User: The target is a MliC family protein from Paradevosia shaoguanensis, and the binder is a nanobody, numbered sequentially along its chain.

Target: MRTAAAALISLSLVAPALAIEPTMQIVIPLGANAQQDLKTYQCEGIDEPLAVQYVNSEPTYLAFVPVEGEKRLFVNALAASGVKYVSGQYVWWTKGASADLYDETKGEDAPPISCTEVTDTP

Starting nanobody: QVQLVETGGGLVQPGGSLKLSCAASGSSIRHFNMGWYRQAPGKQRELVATMNVDGETYSEDSVKGRFTISRDNAKNTVYLQMNSLKPEDTAVYYCNAVDVGDGGKEYWGQGTQVTVSS

Modelled complex:
Amino acid sequence: MRTAAAALISLSLVAPALAIEPTMQIVIPLGANAQQDLKTYQCEGIDEPLAVQYVNSEPTYLAFVPVEGEKRLFVNALAASGVKYVSGQYVWWTKGASADLYDETKGEDAPPISCTEVTDTP
Amino acid sequence: QVQLVETGGGLVQPGGSLKLSCAASGSSIRHFNMGWYRQAPGKQRELVATMNVDGETYSEDSVKGRFTISRDNAKNTVYLQMNSLKPEDTAVYYCNAVDVGDGGKEYWGQGTQVTVSS
């Protein structure tokens, strides 16, 4: 009979206090002609410029639009004119240099936040 | 850069037909919302018909049932078939392209004249 008393040193591996929020990764395949573009808008009633990132690879068309300080994912939707993107209650609607942010919880007749692209390029 | 060239305009009698073409160059129209607008003398430019990237269409009420928008991605071309033409359809017709992938950057052709007269 061999009784080995092994002293178990419980090493509590306390991971360093990392401020890691839960995340989810969604992989969207992008083709050879995939594009990302960053556009800056000046919006009525908002002093800071709004930075909007567009990601496209047919048939996927996305916009990341800051709303109340938080970047939201918007997805392209059907429109009679311009380009419509939707994210829950919000609609980001663009045409040329113009863009409007709607909040559908405020009713269909509520005016949007009107934005204009700020660009130094032609 | 994207260029749009309209063709197929002309003089036609009431009740006649025309087919407009819009040839695009500089990019594939696959990722564009394509459209036709028109402007009559002394009036603002108005929407006639559009087609989204997925093929869904819209037509203004005054032309619904008479005008049909279509596209041929292989030819990089958009069409407007105009039937049962009326004098009030007389206008310059413009091709419009809105880049869905570029946040709605907009392109216009120079237009083609359509005249409906006896």

How does the starting design sit?

Expert: All structures and binding effects here are predictions, and none is a measurement. The nanobody's CDR2 region lies against the target loop around L78 and A80. CDR1 reaches target E58, Y61 and G82, and framework Y37 hydrogen bonds to target S81 and K95. CDR3 runs across the target's strands, making backbone hydrogen bonds and salt bridges to K39 and K95.

Each step mutates the parent, meaning the best nanobody so far, and is compared with it.

User: What does E106S in CDR3 do? The glutamate rests against target K95 and forms a salt bridge with it.

Expert: The calculation strongly disfavors it, and no reliable pose emerges. Serine is short and neutral, so losing the charge pairing is a plausible cause.

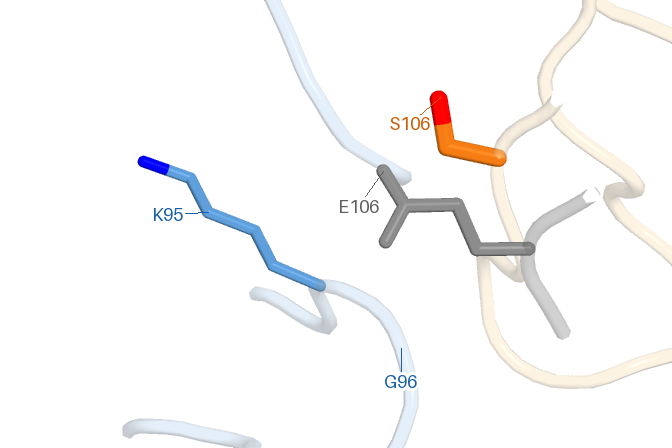
E106S near target K95 and G96, with the old side chain gray, the new one orange and target residues blue. The close-ups each come from a single predicted structure, whose polar contacts are dashed; the text goes by what most predictions agree on, which may be fewer bonds.

User: G104, also in CDR3, shares a backbone hydrogen bond with target G96. How does G104R fare?

Expert: It is heavily disfavored, leaving the binding mode uncertain. This stretch of loop may need glycine's flexibility or have little room for a side chain.

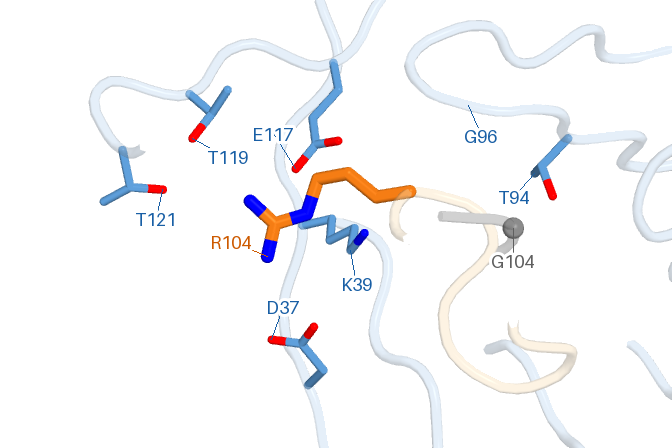
G104R laid onto the parent's pose, with target residues including K39, T94 and G96.

User: In CDR2, N52 lies against target L78 and hydrogen bonds to the backbone of A79. What about N52T?

Expert: The calculation goes strongly against it and cannot place the nanobody with confidence. Threonine is polar too, but probably lacks the reach and geometry of asparagine's amide.

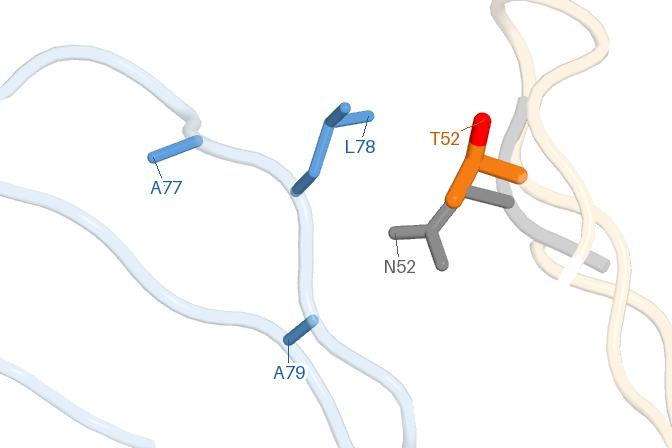
N52T beside target A77, L78 and A79.

User: And G104N, at the glycine bonded to target G96?

Expert: This is disfavored. The asparagine contacts target V83 and hydrogen bonds to Y85, but the G96 bond goes. Nearby backbone bonds are reshuffled, with binder V100 trading target Y85 for N56 and G103 trading target T94 for K39. The loop seems to shift to accommodate a side chain, at a net cost.

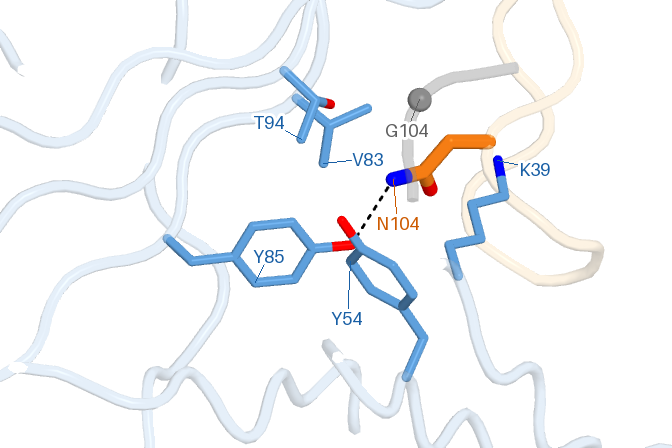
G104N with target K39, Y54, V83, Y85 and T94.

User: T50 in CDR2 touches target A80 and hydrogen bonds to its backbone. What happens with T50A?

Expert: The calculation disfavors it and yields no dependable pose. Alanine has no hydroxyl, so it probably gives up a useful hold on the target loop.

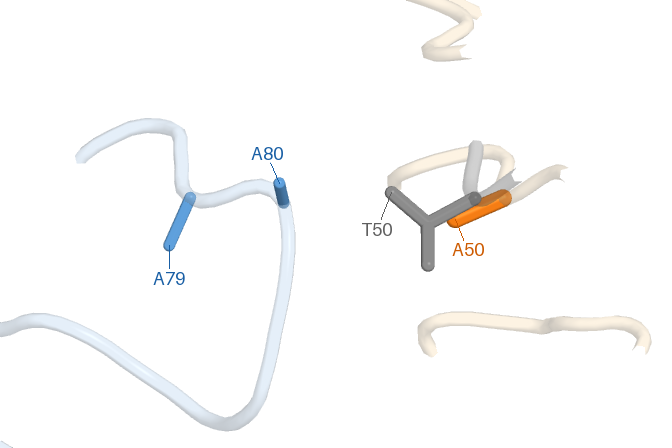
T50A next to target A79 and A80.

User: V53 in CDR2 only grazes target Y61 and N76. How is V53P received?

Expert: It is strongly disfavored, with no trustworthy pose. Such light contacts do not explain that. Proline restricts the backbone and removes its NH, which could distort the turn beside binder N52.

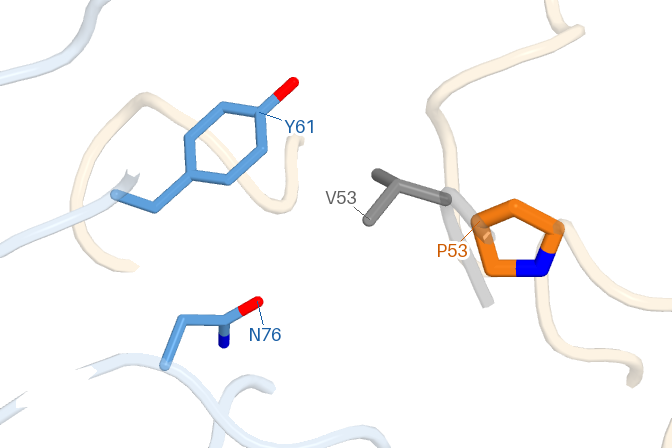
V53P near target Y61 and N76.

User: Y58, in the CDR2 region, sits against target A80. What does Y58F do?

Expert: The calculation favors it, and it joins the parent. The phenylalanine covers target L78 and A79 as well as A80. Without its hydroxyl, the ring can presumably settle more fully onto these nonpolar residues.

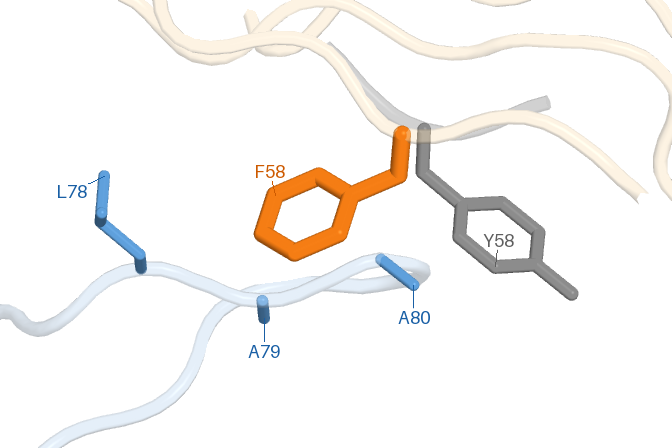
Y58F with target L78, A79 and A80.

User: What about N52Y, replacing the asparagine that contacts target L78 and bonds to the A79 backbone?

Expert: This is sharply disfavored, and the complex has no convincing arrangement. A large ring is unlikely to fit where the compact amide makes its hydrogen bond.

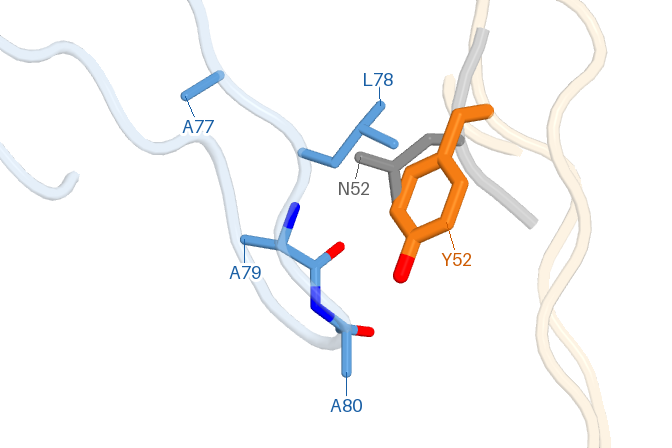
N52Y beside the target loop from A77 to A80.

User: E56 in CDR2 leans on target L78. How does E56Y compare?

Expert: It is favored by the calculation and carried forward, making the parent E56Y/Y58F. The partner is still target L78, so the gain probably lies in the chemistry, as an aromatic face suits leucine better than a charged side chain does.

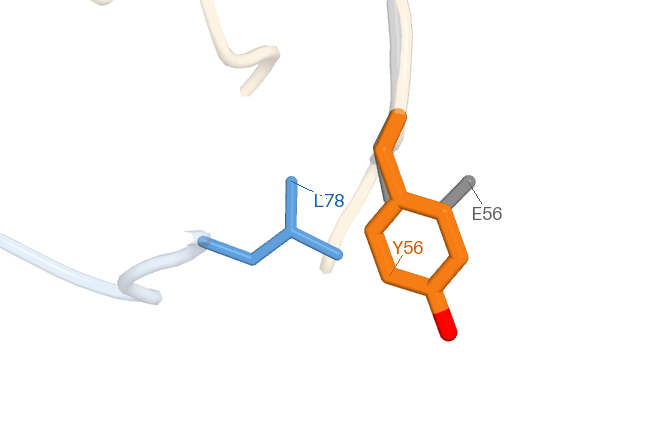
E56Y next to target L78.

User: D102 in CDR3 meets target K39 through packing, a salt bridge and a backbone hydrogen bond. What does D102E change?

Expert: The calculation is about neutral on it, so the parent keeps aspartate. The longer glutamate loses the K39 contacts and lies near the like charge of target D37. The contacts do not explain why this costs so little, but they suggest the salt bridge is dispensable.

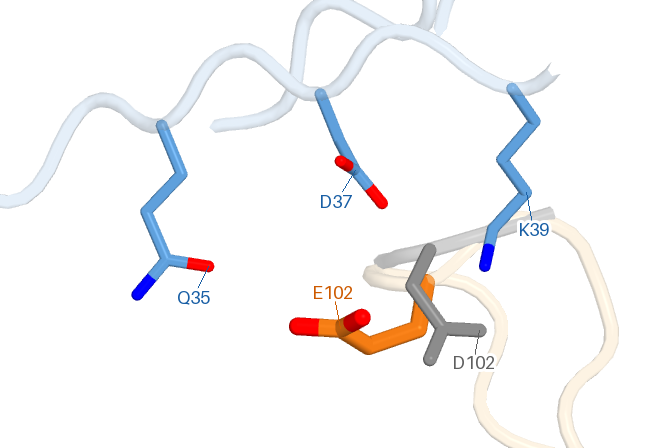
D102E with target Q35, D37 and K39.

User: F58 now spans target L78, A79 and A80. What about F58S?

Expert: That is strongly disfavored. Serine just brushes target A80, leaving the patch largely uncovered. Together with Y58F, this points to a need for broad nonpolar surface here.

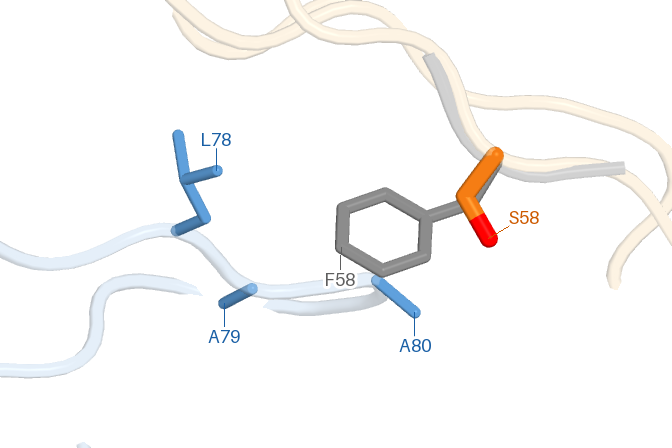
F58S with target L78, A79 and A80.

User: How does N52S do, given asparagine's contact with target L78 and its bond to A79?

Expert: The calculation disfavors it. Serine hardly reaches target L78 and misses the A79 bond, while binder L47 loses a contact it has with target A80 in the parent. Since threonine and tyrosine are also disfavored, the site appears to suit asparagine's particular length and amide.

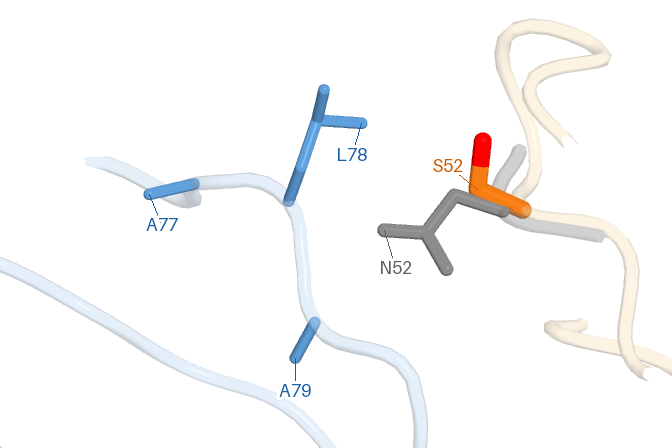
N52S beside target A77, L78 and A79.

User: V100 in CDR3 nestles against target Y61 and V83, and its backbone bonds to Y85. What does V100N do?

Expert: It comes out disfavored. Asparagine keeps those contacts and adds a hydrogen bond to target N76, though binder V53 loses its packing against target Y61. The new bond probably does not repay the cost of putting a polar group between nonpolar side chains.

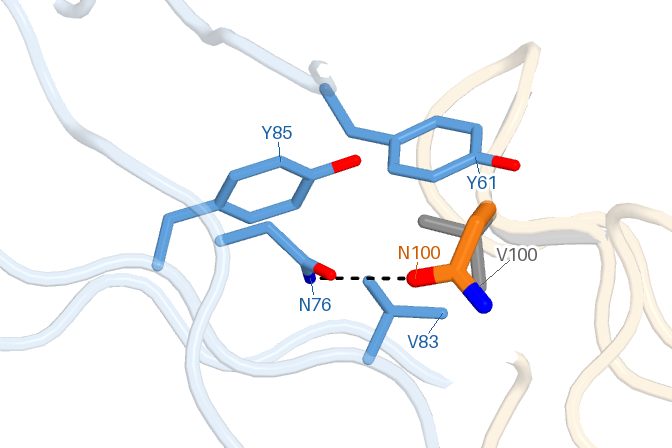
V100N among target Y61, N76, V83 and Y85.

User: V98 in CDR3 contacts target G82 and V83. And V98P?

Expert: The calculation disfavors it by a wide margin. Proline makes no lasting contact with the target. Binder Y37 loses its bond to target S81, D102 its backbone bond to target K39, and E106 its packing on target K95. Such scattered losses suggest that proline bends the base of CDR3.

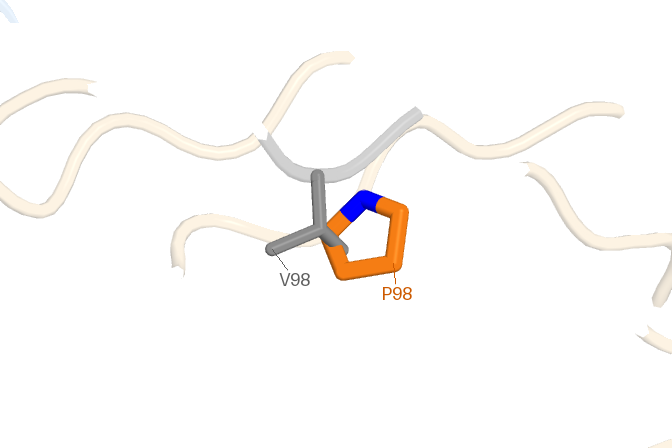
V98P with the parent laid onto the new pose, and no target residue close enough to draw.

User: D54 in CDR2 makes only glancing contact with target L78. What about D54Y?

Expert: It is strongly disfavored, and no pose can be trusted. The contacts offer little explanation. Aspartate may support the CDR2 turn, or the ring may crowd the target.

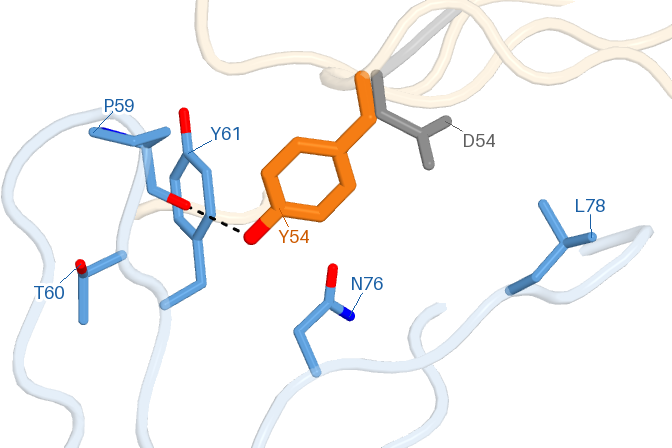
D54Y with target P59, T60, Y61, N76 and L78.

User: How does G104S fare, at the glycine whose backbone pairs with target G96?

Expert: The calculation disfavors it. Serine keeps the G96 bond, touches target K39 and hydrogen bonds to both K39 and E117, while binder D102 loses its backbone bond to K39. Arginine, asparagine and serine all do worse than glycine, so the position likely depends on glycine's small size or backbone freedom.

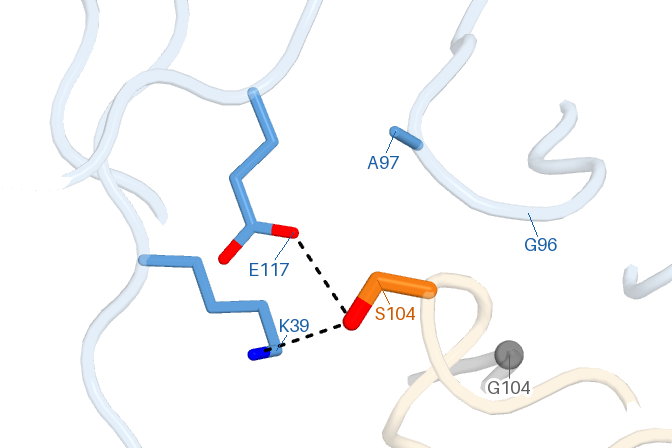
G104S with the parent laid onto the new pose, showing target K39, G96, A97 and E117.

User: E106 pairs with target K95. What does E106R do?

Expert: It is heavily disfavored. Arginine lies against target G96 instead, and the salt bridge is gone. Binder Y37 also loses its bond to target S81, and L47 its contact with target A80. As with serine, the likely problem is removing an acid near the lysine, here with charge repulsion added.

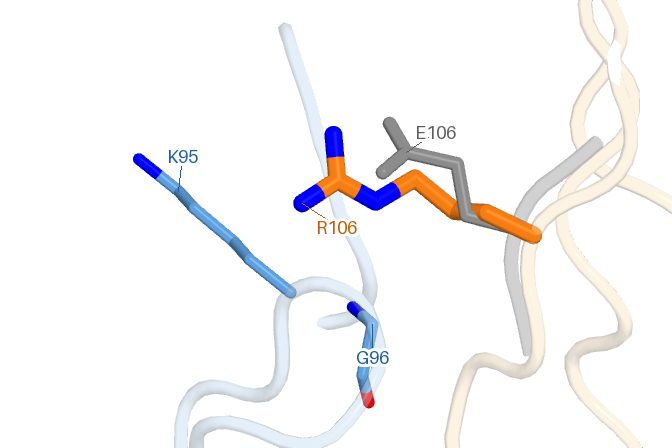
E106R near target K95 and G96.

User: What about V98A, at the valine touching target G82 and V83?

Expert: The calculation favors it, and it enters the parent. Alanine retains only the G82 contact, but binder V100 now reaches target N76, D102 touches target D37, and G103 gains a backbone bond to target Y85. In exchange, binder Y37 loses its bond to target S81, G104 its bond to target G96, and D102 its packing on target K39. A smaller side chain may let CDR3 seat better, without the backbone restriction of proline.

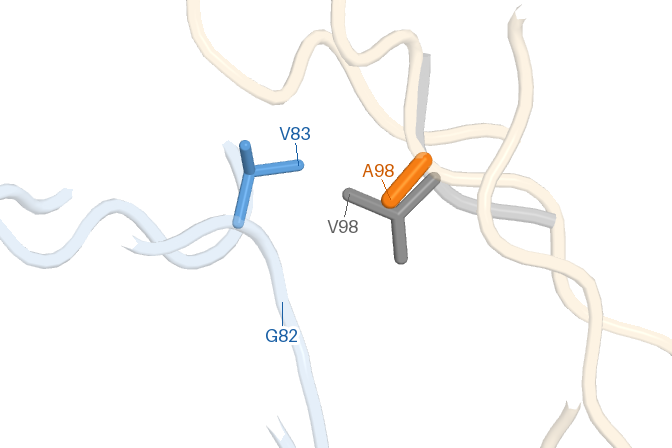
V98A beside target G82 and V83.

User: G101 in CDR3 now only skims target Y54, V55, N56 and Y61. How does G101K do?

Expert: It is disfavored by the calculation. Lysine packs against target N56 and Y61, with backbone bonds to Q35 and N56. Binder G104 regains target G96, and E106 its packing on target K95. However, binder V100 loses target N76, and D102 loses its contact with target D37 and its backbone bond to K39. The added bulk seems to undo part of the seating that comes with V98A.

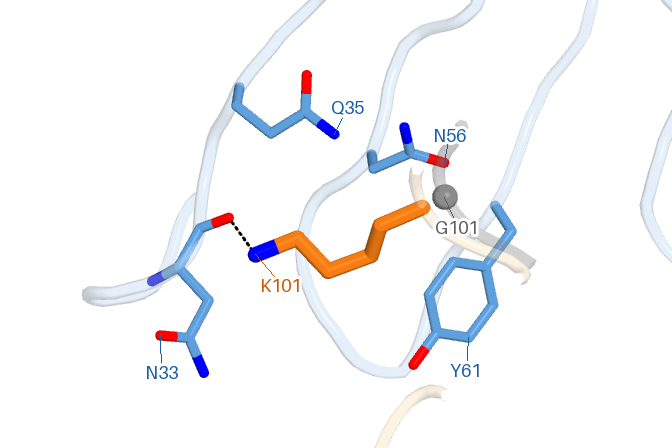
G101K with target N33, Q35, N56 and Y61.

User: Which design is best overall?

Expert: It is E56Y/Y58F/V98A, which is strongly favored over the start and has a confidently predicted interface.

Final nanobody: QVQLVETGGGLVQPGGSLKLSCAASGSSIRHFNMGWYRQAPGKQRELVATMNVDGYTFSEDSVKGRFTISRDNAKNTVYLQMNSLKPEDTAVYYCNAADVGDGGKEYWGQGTQVTVSS

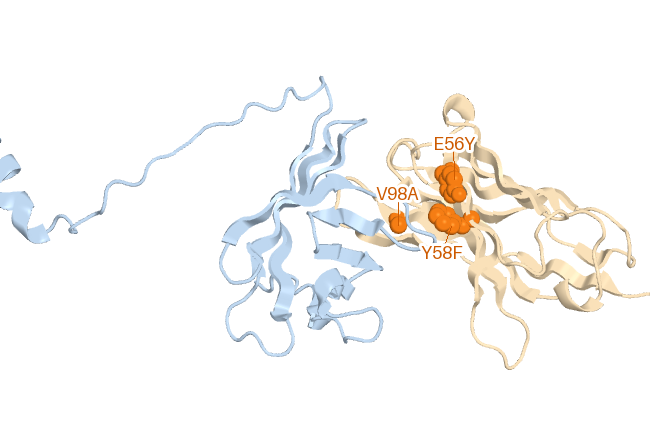
The whole final complex, with the target pale blue, the binder pale orange and the side chains that differ from the start as orange spheres.

User: What does this target want from a binder?

Expert: On the target loop from L78 to A80, the predictions favor aromatic cover from binder Y56 and F58, together with hydrogen bonds from T50 and N52 to the target backbone. Target Y61 and V83 suit a nonpolar side chain such as binder V100.

Elsewhere in CDR3, they favor a small alanine at 98 and glycine at 101 and 104. Position 102 accepts either acid. Glutamate is preferred at 106, although in the final model it rests on target G96 without the K95 salt bridge, so its role is less certain than it first appears.

The predictions argue against proline at binder positions 53 and 98, tyrosine at 52 and 54, shortening the side chains at 50, 52 or 58, and a neutral serine or positive arginine at 106. Extra hydrogen bonds alone are a poor guide, since V100N and G104S both add them and are disfavored.